User: The target is limonene-1,2-epoxide hydrolase from Actinomycetota, and the binder is a 63-residue minibinder.
Target sequence: MSPARCWPSTAASRARTSNLGSPTCELSHNGGRLGHPPYPIYARAMGDVQERNKAIAARYWEALYSHDWEAVAGFFSPTANYVDKGLGESLGGAHGPDEIVARLRLGLDPVEAHNHVEGMMIAEGDIVVTEHEEEWVFHTGERILHPFASVMVFAPDGKIERWWDYSNLGNLLDNAPAWWLEHIAQGYRSAEK
Starting binder sequence: MEELIKLIEKNFSSKLARKLIEILKKKGDKLSDEQIERIKKAFKKYSGNSYEAFVEILIIISQ

Computed backbone of the complex, before any changes:
Amino acid sequence: MSPARCWPSTAASRARTSNLGSPTCELSHNGGRLGHPPYPIYARAMGDVQERNKAIAARYWEALYSHDWEAVAGFFSPTANYVDKGLGESLGGAHGPDEIVARLRLGLDPVEAHNHVEGMMIAEGDIVVTEHEEEWVFHTGERILHPFASVMVFAPDGKIERWWDYSNLGNLLDNAPAWWLEHIAQGYRSAEK
Amino acid sequence: MEELIKLIEKNFSSKLARKLIEILKKKGDKLSDEQIERIKKAFKKYSGNSYEAFVEILIIISQ
Repeated sequence: MSPARCWPSTAASRARTSNLGSPTCELSHNGGRLGHPPYPIYARAMGDVQERNKAIAARYWEALYSHDWEAVAGFFSPTANYVDKGLGESLGGAHGPDEIVARLRLGLDPVEAHNHVEGMMIAEGDIVVTEHEEEWVFHTGERILHPFASVMVFAPDGKIERWWDYSNLGNLLDNAPAWWLEHIAQGYRSAEK
Repeated sequence: MEELIKLIEKNFSSKLARKLIEILKKKGDKLSDEQIERIKKAFKKYSGNSYEAFVEILIIISQ
């Protein structure tokens, strides 16, 4: 499936078959042959971890946007590290599944609707990058479209070991209601010592 | 309070400043001298990233 055909012009895209990528053979309608001996073995060995990790990431996003917090916790290694890179480690970090879930819930429990639009997902080595968008709807009427990229590092057993978010934090802070800002501030620890 | 409002208006966009001033005014005179000093330090600590300062100041106000 060509990338152009998987990308409608607006946020209505639902077709997410993983497409890998770039320099290996181009997937044609009728398959490709590269003239090399048993490429399927090498392709399977080189790509199996990446395809597994992308599948796990896709299931993670489904759990997160369903607010299935028990499932969300189960995706992380005990030593997992989350960082919102817009705030840095001291303000934006969480360590281990329980802290990660607590941080996610602090921000998301008061949100009336939390919608996800998955865009592009690519993988190399143990890393999966998801380019996506979310919508936050507050009961007071504010609606925020929040694009971001998530970089995940997977452990050999398929647990998420590291999750860094890169977002337009200014857009969130500019448009979030003051009551929500007060709410999250009450739950955050001060970075000042 | 007047000094703090001026500092906020100087360091943040008008949208962020308005929200922070709204929250600060809800606190009224309940901010201690200690909180005010910590807020001033936060402006200095995060001079290269105003969103970090904004969040830190929100946290300080909430204590």
Each verdict here, like each structure, is a model's computed opinion of the interface and not a laboratory measurement. Round one applies I23N/K26Y, both on the binder's helix 2. What happens?

Model: In the starting design, binder I23 lies against the target's A178 and E182, and binder K26 forms a salt bridge with the target's E182. With both replaced, the design is less likely to bind, by the model, so the start remains the incumbent. The model doesn't settle on a placement for either new side chain, so there are no new contacts to read. A plausible reason is that N23 gives up greasy surface while Y26 gives up the positive charge facing E182, but the pair can't be separated.

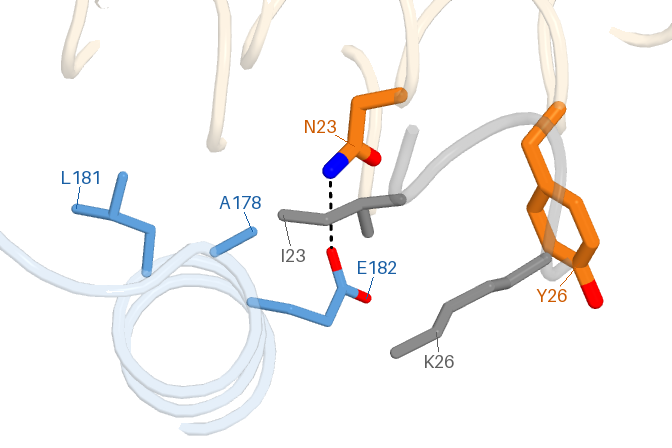
Close-up of I23N/K26Y with the target's A178, L181 and E182; old side chains are gray, new ones orange and target residues blue. Only one of the repeated predictions is pictured each time, with dashes for its possible hydrogen bonds; only those that persist from model to model count as bonds in the text.

User: Next is R38Y/N49Q. R38, on helix 3, hydrogen-bonds to the target's S190, and N49, in a loop, only grazes the target's G86. How does the incumbent compare?

Model: The two are level: the predicted binding is about the same, and the incumbent stays. Neither Y38 nor Q49 keeps a lasting contact with the target. On helix 4, L58 picks up the target's A185 while S62 lets go of Q186. The lost R38 hydrogen bond seems to be worth little in this setting, perhaps because it is a single polar contact at the rim.

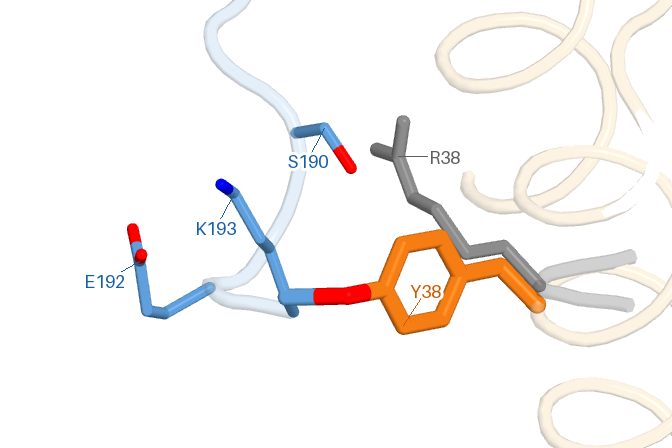
Close-up of R38Y with the target's S190, E192 and K193.

User: Round three is E22W/L58M. What were those residues doing?

Model: E22, on helix 2, just brushes the target's A178, while L58, on helix 4, rests on the target's L181. The modelled interaction gets neither stronger nor weaker to any meaningful degree, so nothing is carried forward. W22 now lies properly on A178, and M58 reaches L181, E182 and A185. Binder S13 and S62 also gain hydrogen bonds, to D174 and to the backbone of A185. The contact list grows without a matching gain, and the contacts don't say why.

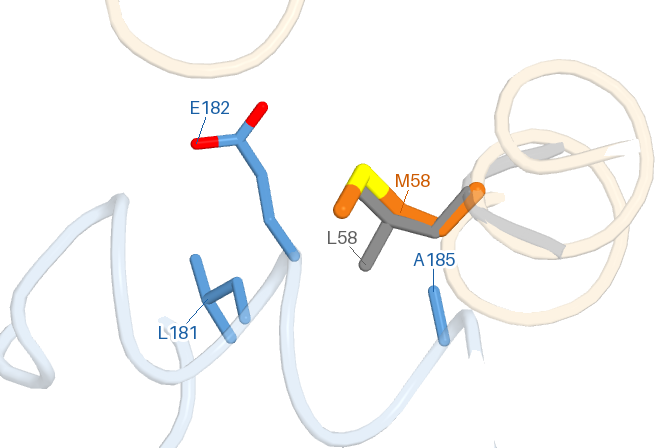
Close-up of L58M with the target's L181, E182 and A185.

User: Now E52I/Q63E, still on the starting design. E52 is on helix 4 and lies against the target's L87. Q63, the last residue, skims S190.

Model: This design is predicted to bind more tightly, and it becomes the incumbent, so I52 and E63 are carried forward. I52 still meets L87, while E63 has no lasting contact. L58 gains the target's A185 and S62 loses Q186. The likely reason is that a greasy side chain suits a leucine better than a charged one does, though Q63E came along and its share is unknown.

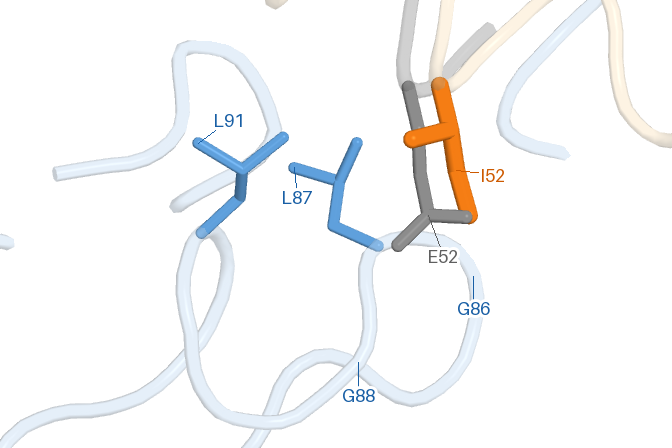
Close-up of E52I with the target's G86, L87, G88 and L91.

User: On that new incumbent, round five tries I5F/E56Y. Does either position touch the target?

Model: I5, on helix 1, doesn't, and E56, on helix 4, only grazes the target's L91 in this model. The substitutions are expected to reduce affinity, and the incumbent holds. F5 is still away from the target. Y56 settles on L91, and neighboring V55 reaches L91 too. Added contact with a leucine would normally look helpful, so the contacts leave this result unexplained.

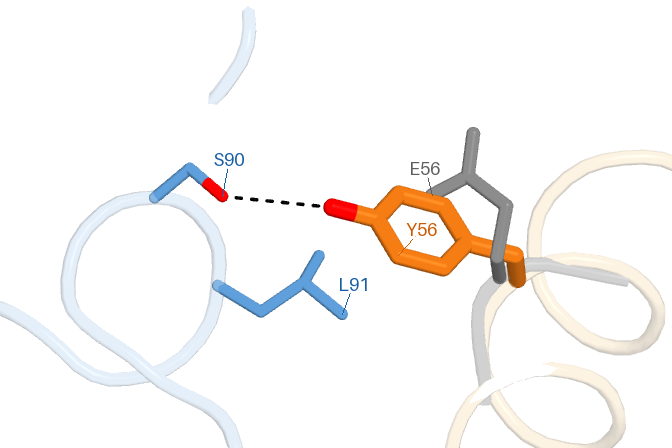
Close-up of E56Y with the target's S90 and L91.

User: Round six is E56I/I59D/E63Q. E56 grazes the target's L91, I59 sits against Y188, and E63 is free of the target.

Model: This one scores far below the incumbent in the model and is dropped. I56 makes no lasting contact, D59 forms a salt bridge with the target's R189, and Q63 lies on that same arginine. What goes missing is I59's contact with Y188. Perhaps one new charge pair doesn't repay the loss of a greasy side chain beside an aromatic ring, but three substitutions share the blame.

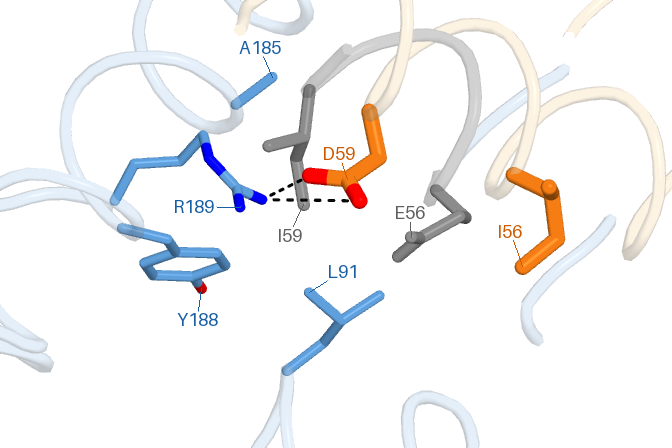
Close-up of I59D/E56I with the target's L91, A185, Y188 and R189.

User: Then K41E/L58I/S62M?

Model: K41, on helix 3, is clear of the target. L58 rests on the target's L181 and A185, and S62 on A185. By the model, the triple is much less likely to bind, and the incumbent stays. Yet I58 keeps both of L58's contacts, and M62 spreads over E182, A185 and Q186, with its own backbone hydrogen-bonding to R189. E56 also gains L91. Nothing in these contacts accounts for so large a drop.

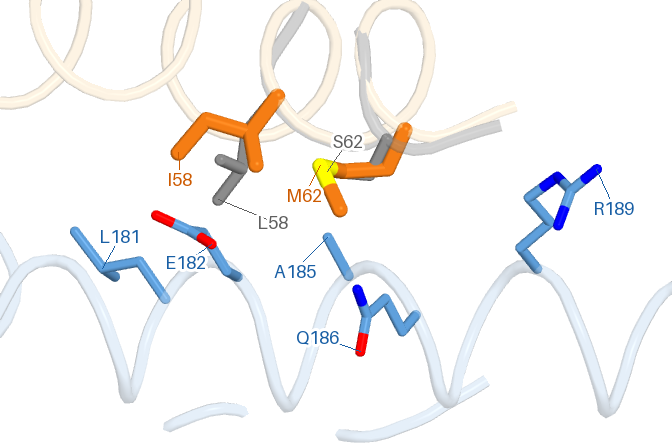
Close-up of S62M/L58I with the target's L181, E182, A185, Q186 and R189.

User: Round eight pairs K26Y with L58M. K26 has its salt bridge to the target's E182, and L58 has L181 and A185.

Model: A large drop again: the modelled interaction gets far weaker, and neither substitution is kept. Y26 has no lasting contact, while M58 covers L181, E182 and A185. S13 and K15 gain hydrogen bonds to the target's D174 and N175. The lost charge pair at E182 is the likelier culprit, since L58M alongside E22W made little difference earlier, though on a different background.

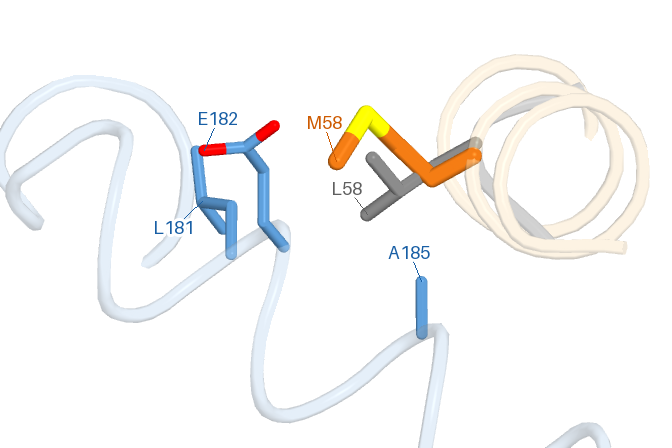
Close-up of L58M with the target's L181, E182 and A185.

User: What about the tail, with S62Q/E63Q?

Model: S62 touches the target's A185, and E63 touches nothing for long. The pair is predicted to bind more weakly than the incumbent, which stays. Q62 now meets E182 as well as A185, and Q63 skims S190. On helix 2, I23 gains A178 while K19 loses L181. These are small exchanges in both directions, and they don't explain the result.

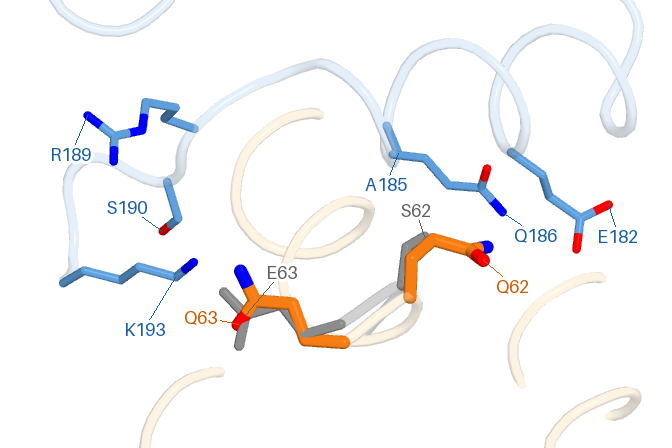
Close-up of S62Q/E63Q with the target's E182, A185, Q186, R189, S190 and K193.

User: Round ten swaps one greasy residue for another twice, I52L/L58F. I52 sits on the target's L87, and L58 on L181 and A185.

Model: Expected affinity falls sharply, and the incumbent is unchanged. L52 still meets L87. F58 holds L181 and touches E182 but gives up A185, S62 loses A185 too, and K19 loses A178. The bulkier ring at 58 may fit poorly among these small target residues, although I52L isn't tested apart from it.

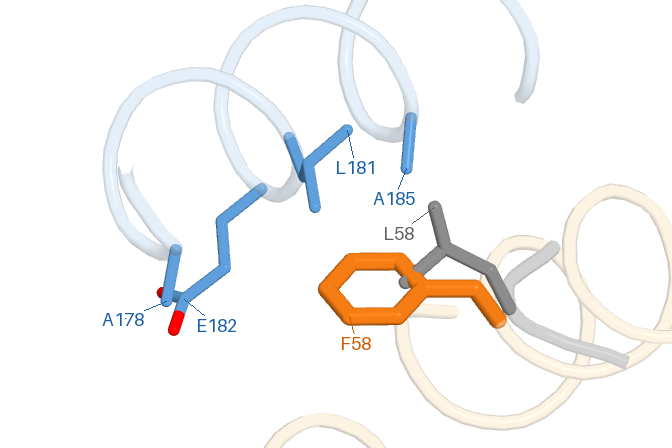
Close-up of L58F with the target's A178, L181, E182 and A185.

User: And Y51I/F54Y, both on helix 4?

Model: Y51 covers the target's L169, G170 and L173, and F54 covers L173 and L181. The model ranks the new version about even with the incumbent, so it isn't adopted. I51 keeps L169 and L173 but not G170, and Y54 merely skims its two leucines. L16 gains D174, while V55 trades L173 for L91. These gains may offset the thinner contact at 51 and 54.

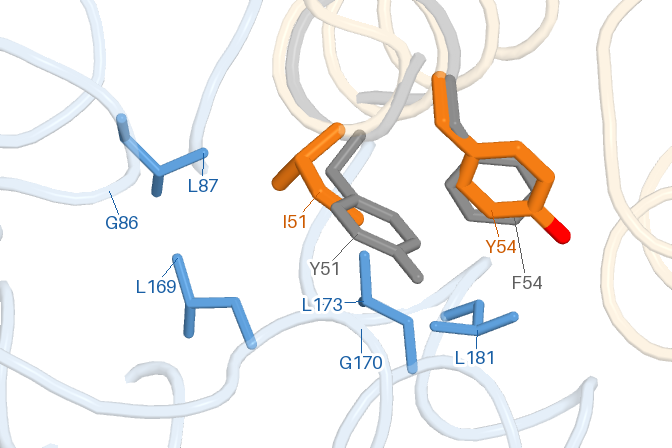
Close-up of Y51I/F54Y with the target's G86, L87, L169, G170, L173 and L181.

User: Round twelve is L58W/S62E, against L58 on the target's L181 and A185 and S62 on A185.

Model: The design is much less likely to bind, by the model, and is set aside. W58 holds L181 and A185, adds E182, and hydrogen-bonds to the backbone of L181. E62 stays on A185 but lies close to the target's E182. Two negative charges so near each other should repel, which is a likely part of the loss. K19 also lets go of A178, and I23 of E182.

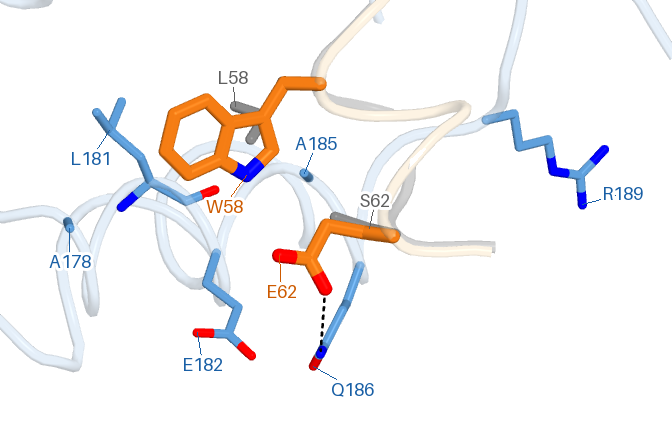
Close-up of L58W/S62E with the target's A178, L181, E182, A185, Q186 and R189.

User: Next, F54Y/I59N/E63Q. F54 lies on the target's L173 and L181, I59 on Y188, and E63 is free.

Model: Far weaker predicted binding, so the incumbent survives. Y54 only skims L181, N59 still touches Y188, and Q63 remains free. S62 gains Q186 as L58 loses A185. A polar amide is probably a poorer partner for Y188's ring than isoleucine, but F54Y and E63Q changed at the same time.

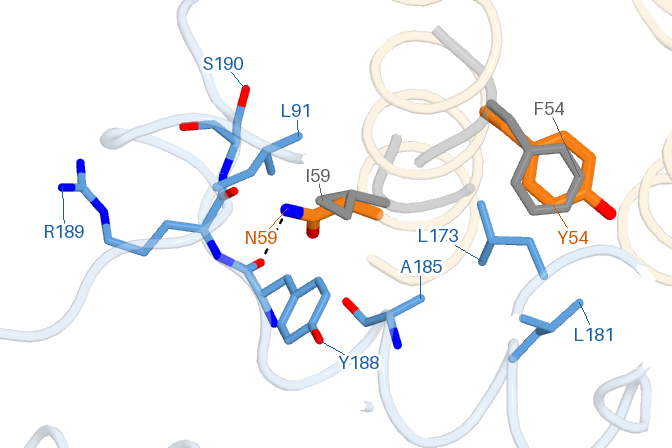
Close-up of I59N/F54Y with the target's L91, L173, L181, A185, Y188, R189 and S190.

User: Try Y51F/E56I/E63W.

Model: Y51 starts on the target's L169, G170 and L173, E56 grazes L91, and E63 has no lasting contact. The triple scores far below the incumbent in the model and goes no further. None of the three new side chains gets a placement the model trusts, so no contact-based reason can be given, and no single substitution can be blamed.

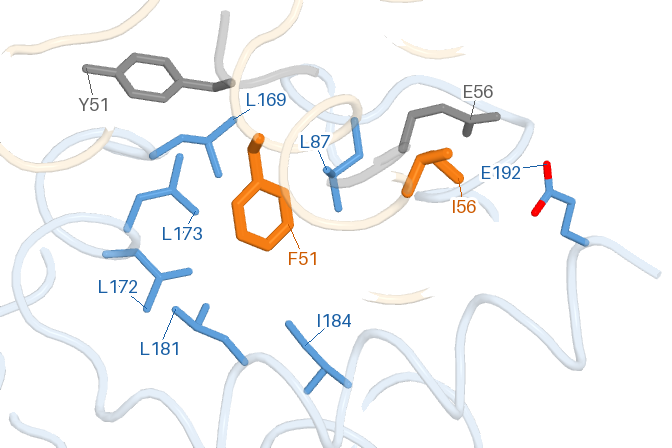
Close-up of Y51F/E56I with the target's L87, L169, L172, L173, L181, I184 and E192.

User: Round fifteen is L16K/Y51N/S62M. L16, on helix 2, rests on the target's L173, Y51 covers L169, G170 and L173, and S62 touches A185.

Model: The trio is expected to enhance affinity and becomes the new incumbent, with K16, N51 and M62 all carried forward. K16 keeps L173 and adds a salt bridge with the target's D174. N51 retains only L173, while M62 spans E182, A185 and Q186. K15 gains a hydrogen bond to N175, I23 gains A178 and V55 gains L91, though K19 loses A178. The new charge pair at D174 is a reasonable explanation, but the three aren't separated.

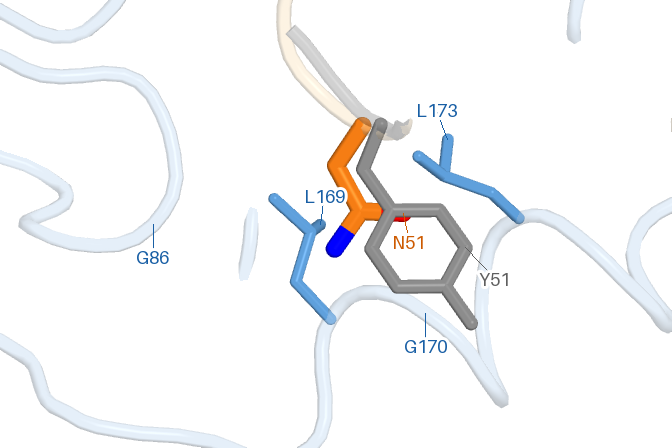
Close-up of Y51N with the target's G86, L169, G170 and L173.

User: On that incumbent, E22L/S32T. E22 brushes the target's A178, and S32, in a loop, touches nothing for long.

Model: The model places this version above the incumbent, so L22 and T32 are carried forward. The direct contacts hardly move: L22 brushes A178 just as E22 did, and T32 stays clear of the target. K19 regains A178. That is too little to explain the improvement with any confidence.

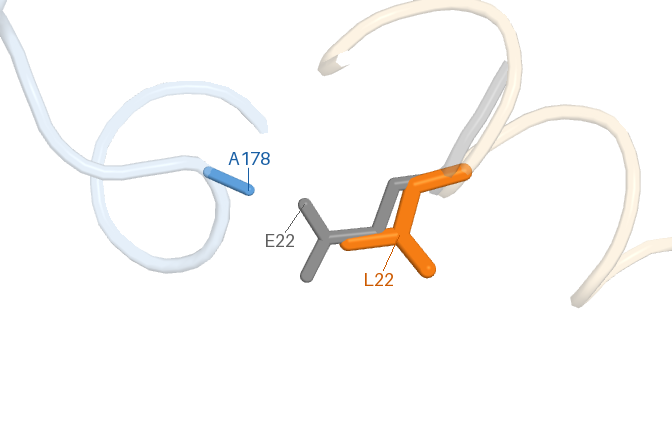
Close-up of E22L with the target's A178.

User: Now E34D/E56Y. Is E56 still only a grazing contact?

Model: No. In the present incumbent, E56 hydrogen-bonds to the target's S190 and to the backbone of A191 and E192, and lies against S190 and E192, despite the like charge of E192. E34, on helix 3, is free. The pair is predicted to bind more weakly, and the incumbent stays. D34 is free too. Y56 turns to S90, with a hydrogen bond, and to L91, while I59 loses R189. Losing E56's polar contacts is the likely cost.

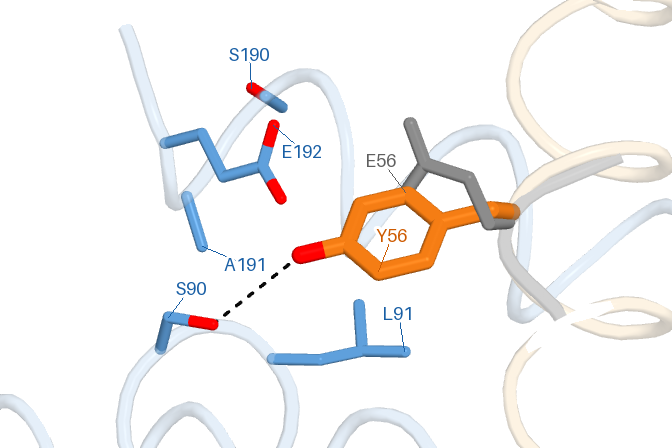
Close-up of E56Y with the target's S90, L91, S190, A191 and E192.

User: And E56Y/L58A? E56 has that same set of contacts, and L58 rests on the target's L181 and A185.

Model: Again the modelled interaction gets weaker, and the incumbent is kept. Y56 makes the same move to S90 and L91. A58 holds L181 but loses A185, while I23 gains L181. Alanine's smaller side chain probably adds to the loss of E56's polar contacts, though the two effects can't be told apart.

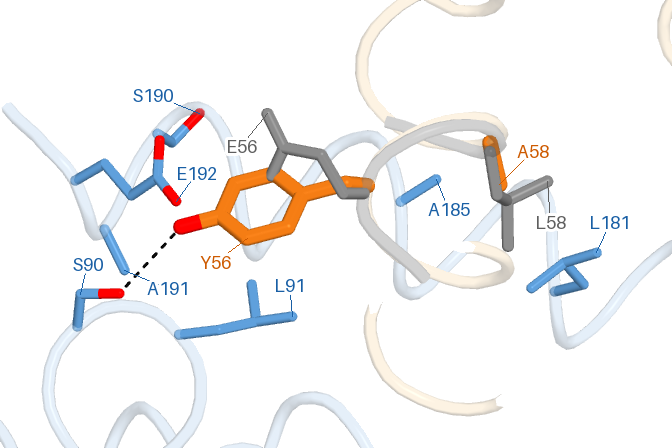
Close-up of E56Y/L58A with the target's S90, L91, L181, A185, S190, A191 and E192.

User: Which design stands at the end?

Model: The round-sixteen design, which carries L16K, E22L, S32T, Y51N, E52I, S62M and Q63E relative to the start. It is predicted to bind far more tightly than the starting design.
Final binder sequence: MEELIKLIEKNFSSKKARKLILILKKKGDKLTDEQIERIKKAFKKYSGNSNIAFVEILIIIME

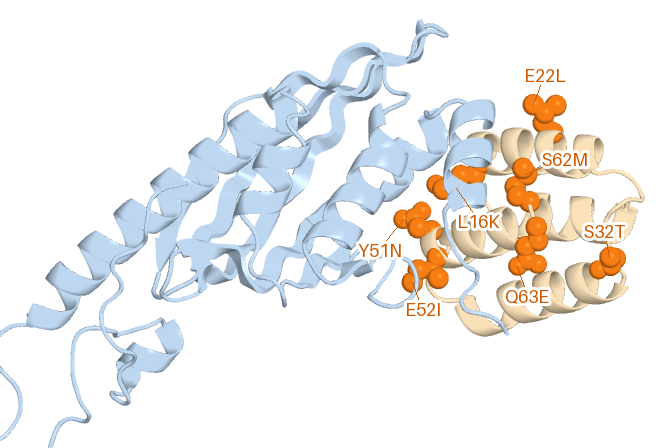
The whole final complex, target pale blue and binder pale orange, with side chains that differ from the start as orange spheres.

User: So what does this target want from a binder?

Model: The predictions favor positive charge on helix 2, facing the target's acids. K16 pairs with D174 and K26 with E182, and K19 hydrogen-bonds to the backbone of L173, D174 and A176. Both rounds with K26Y lose ground, each with a partner substitution.

On helix 4, they favor greasy side chains of the right size. I52 and V55 meet L87, F54 meets L173 and L181, and I59 meets Y188. Aspartate and asparagine at 59 both come with large losses, never alone. L58 suits L181 and A185: isoleucine, phenylalanine, tryptophan and alanine there all appear in losing designs, while methionine was neutral once and lost badly beside K26Y. Position 51 is looser, since isoleucine was tolerated and asparagine sits in the final design.

E56 is the polar exception, reaching S190, A191 and E192. Tyrosine there loses in three rounds and isoleucine in two, always with company. At 62, methionine's broad contact is in the final design, though it also appeared in a heavy loss; glutamine and glutamate fared worse than serine in their pairs.

So the advice is to keep lysines facing D174 and E182, keep leucine at 58 and isoleucine at 59, and avoid placing new negative charge beside E182. Contact counts alone are a poor guide, because several designs gained contacts and were still predicted to bind more weakly.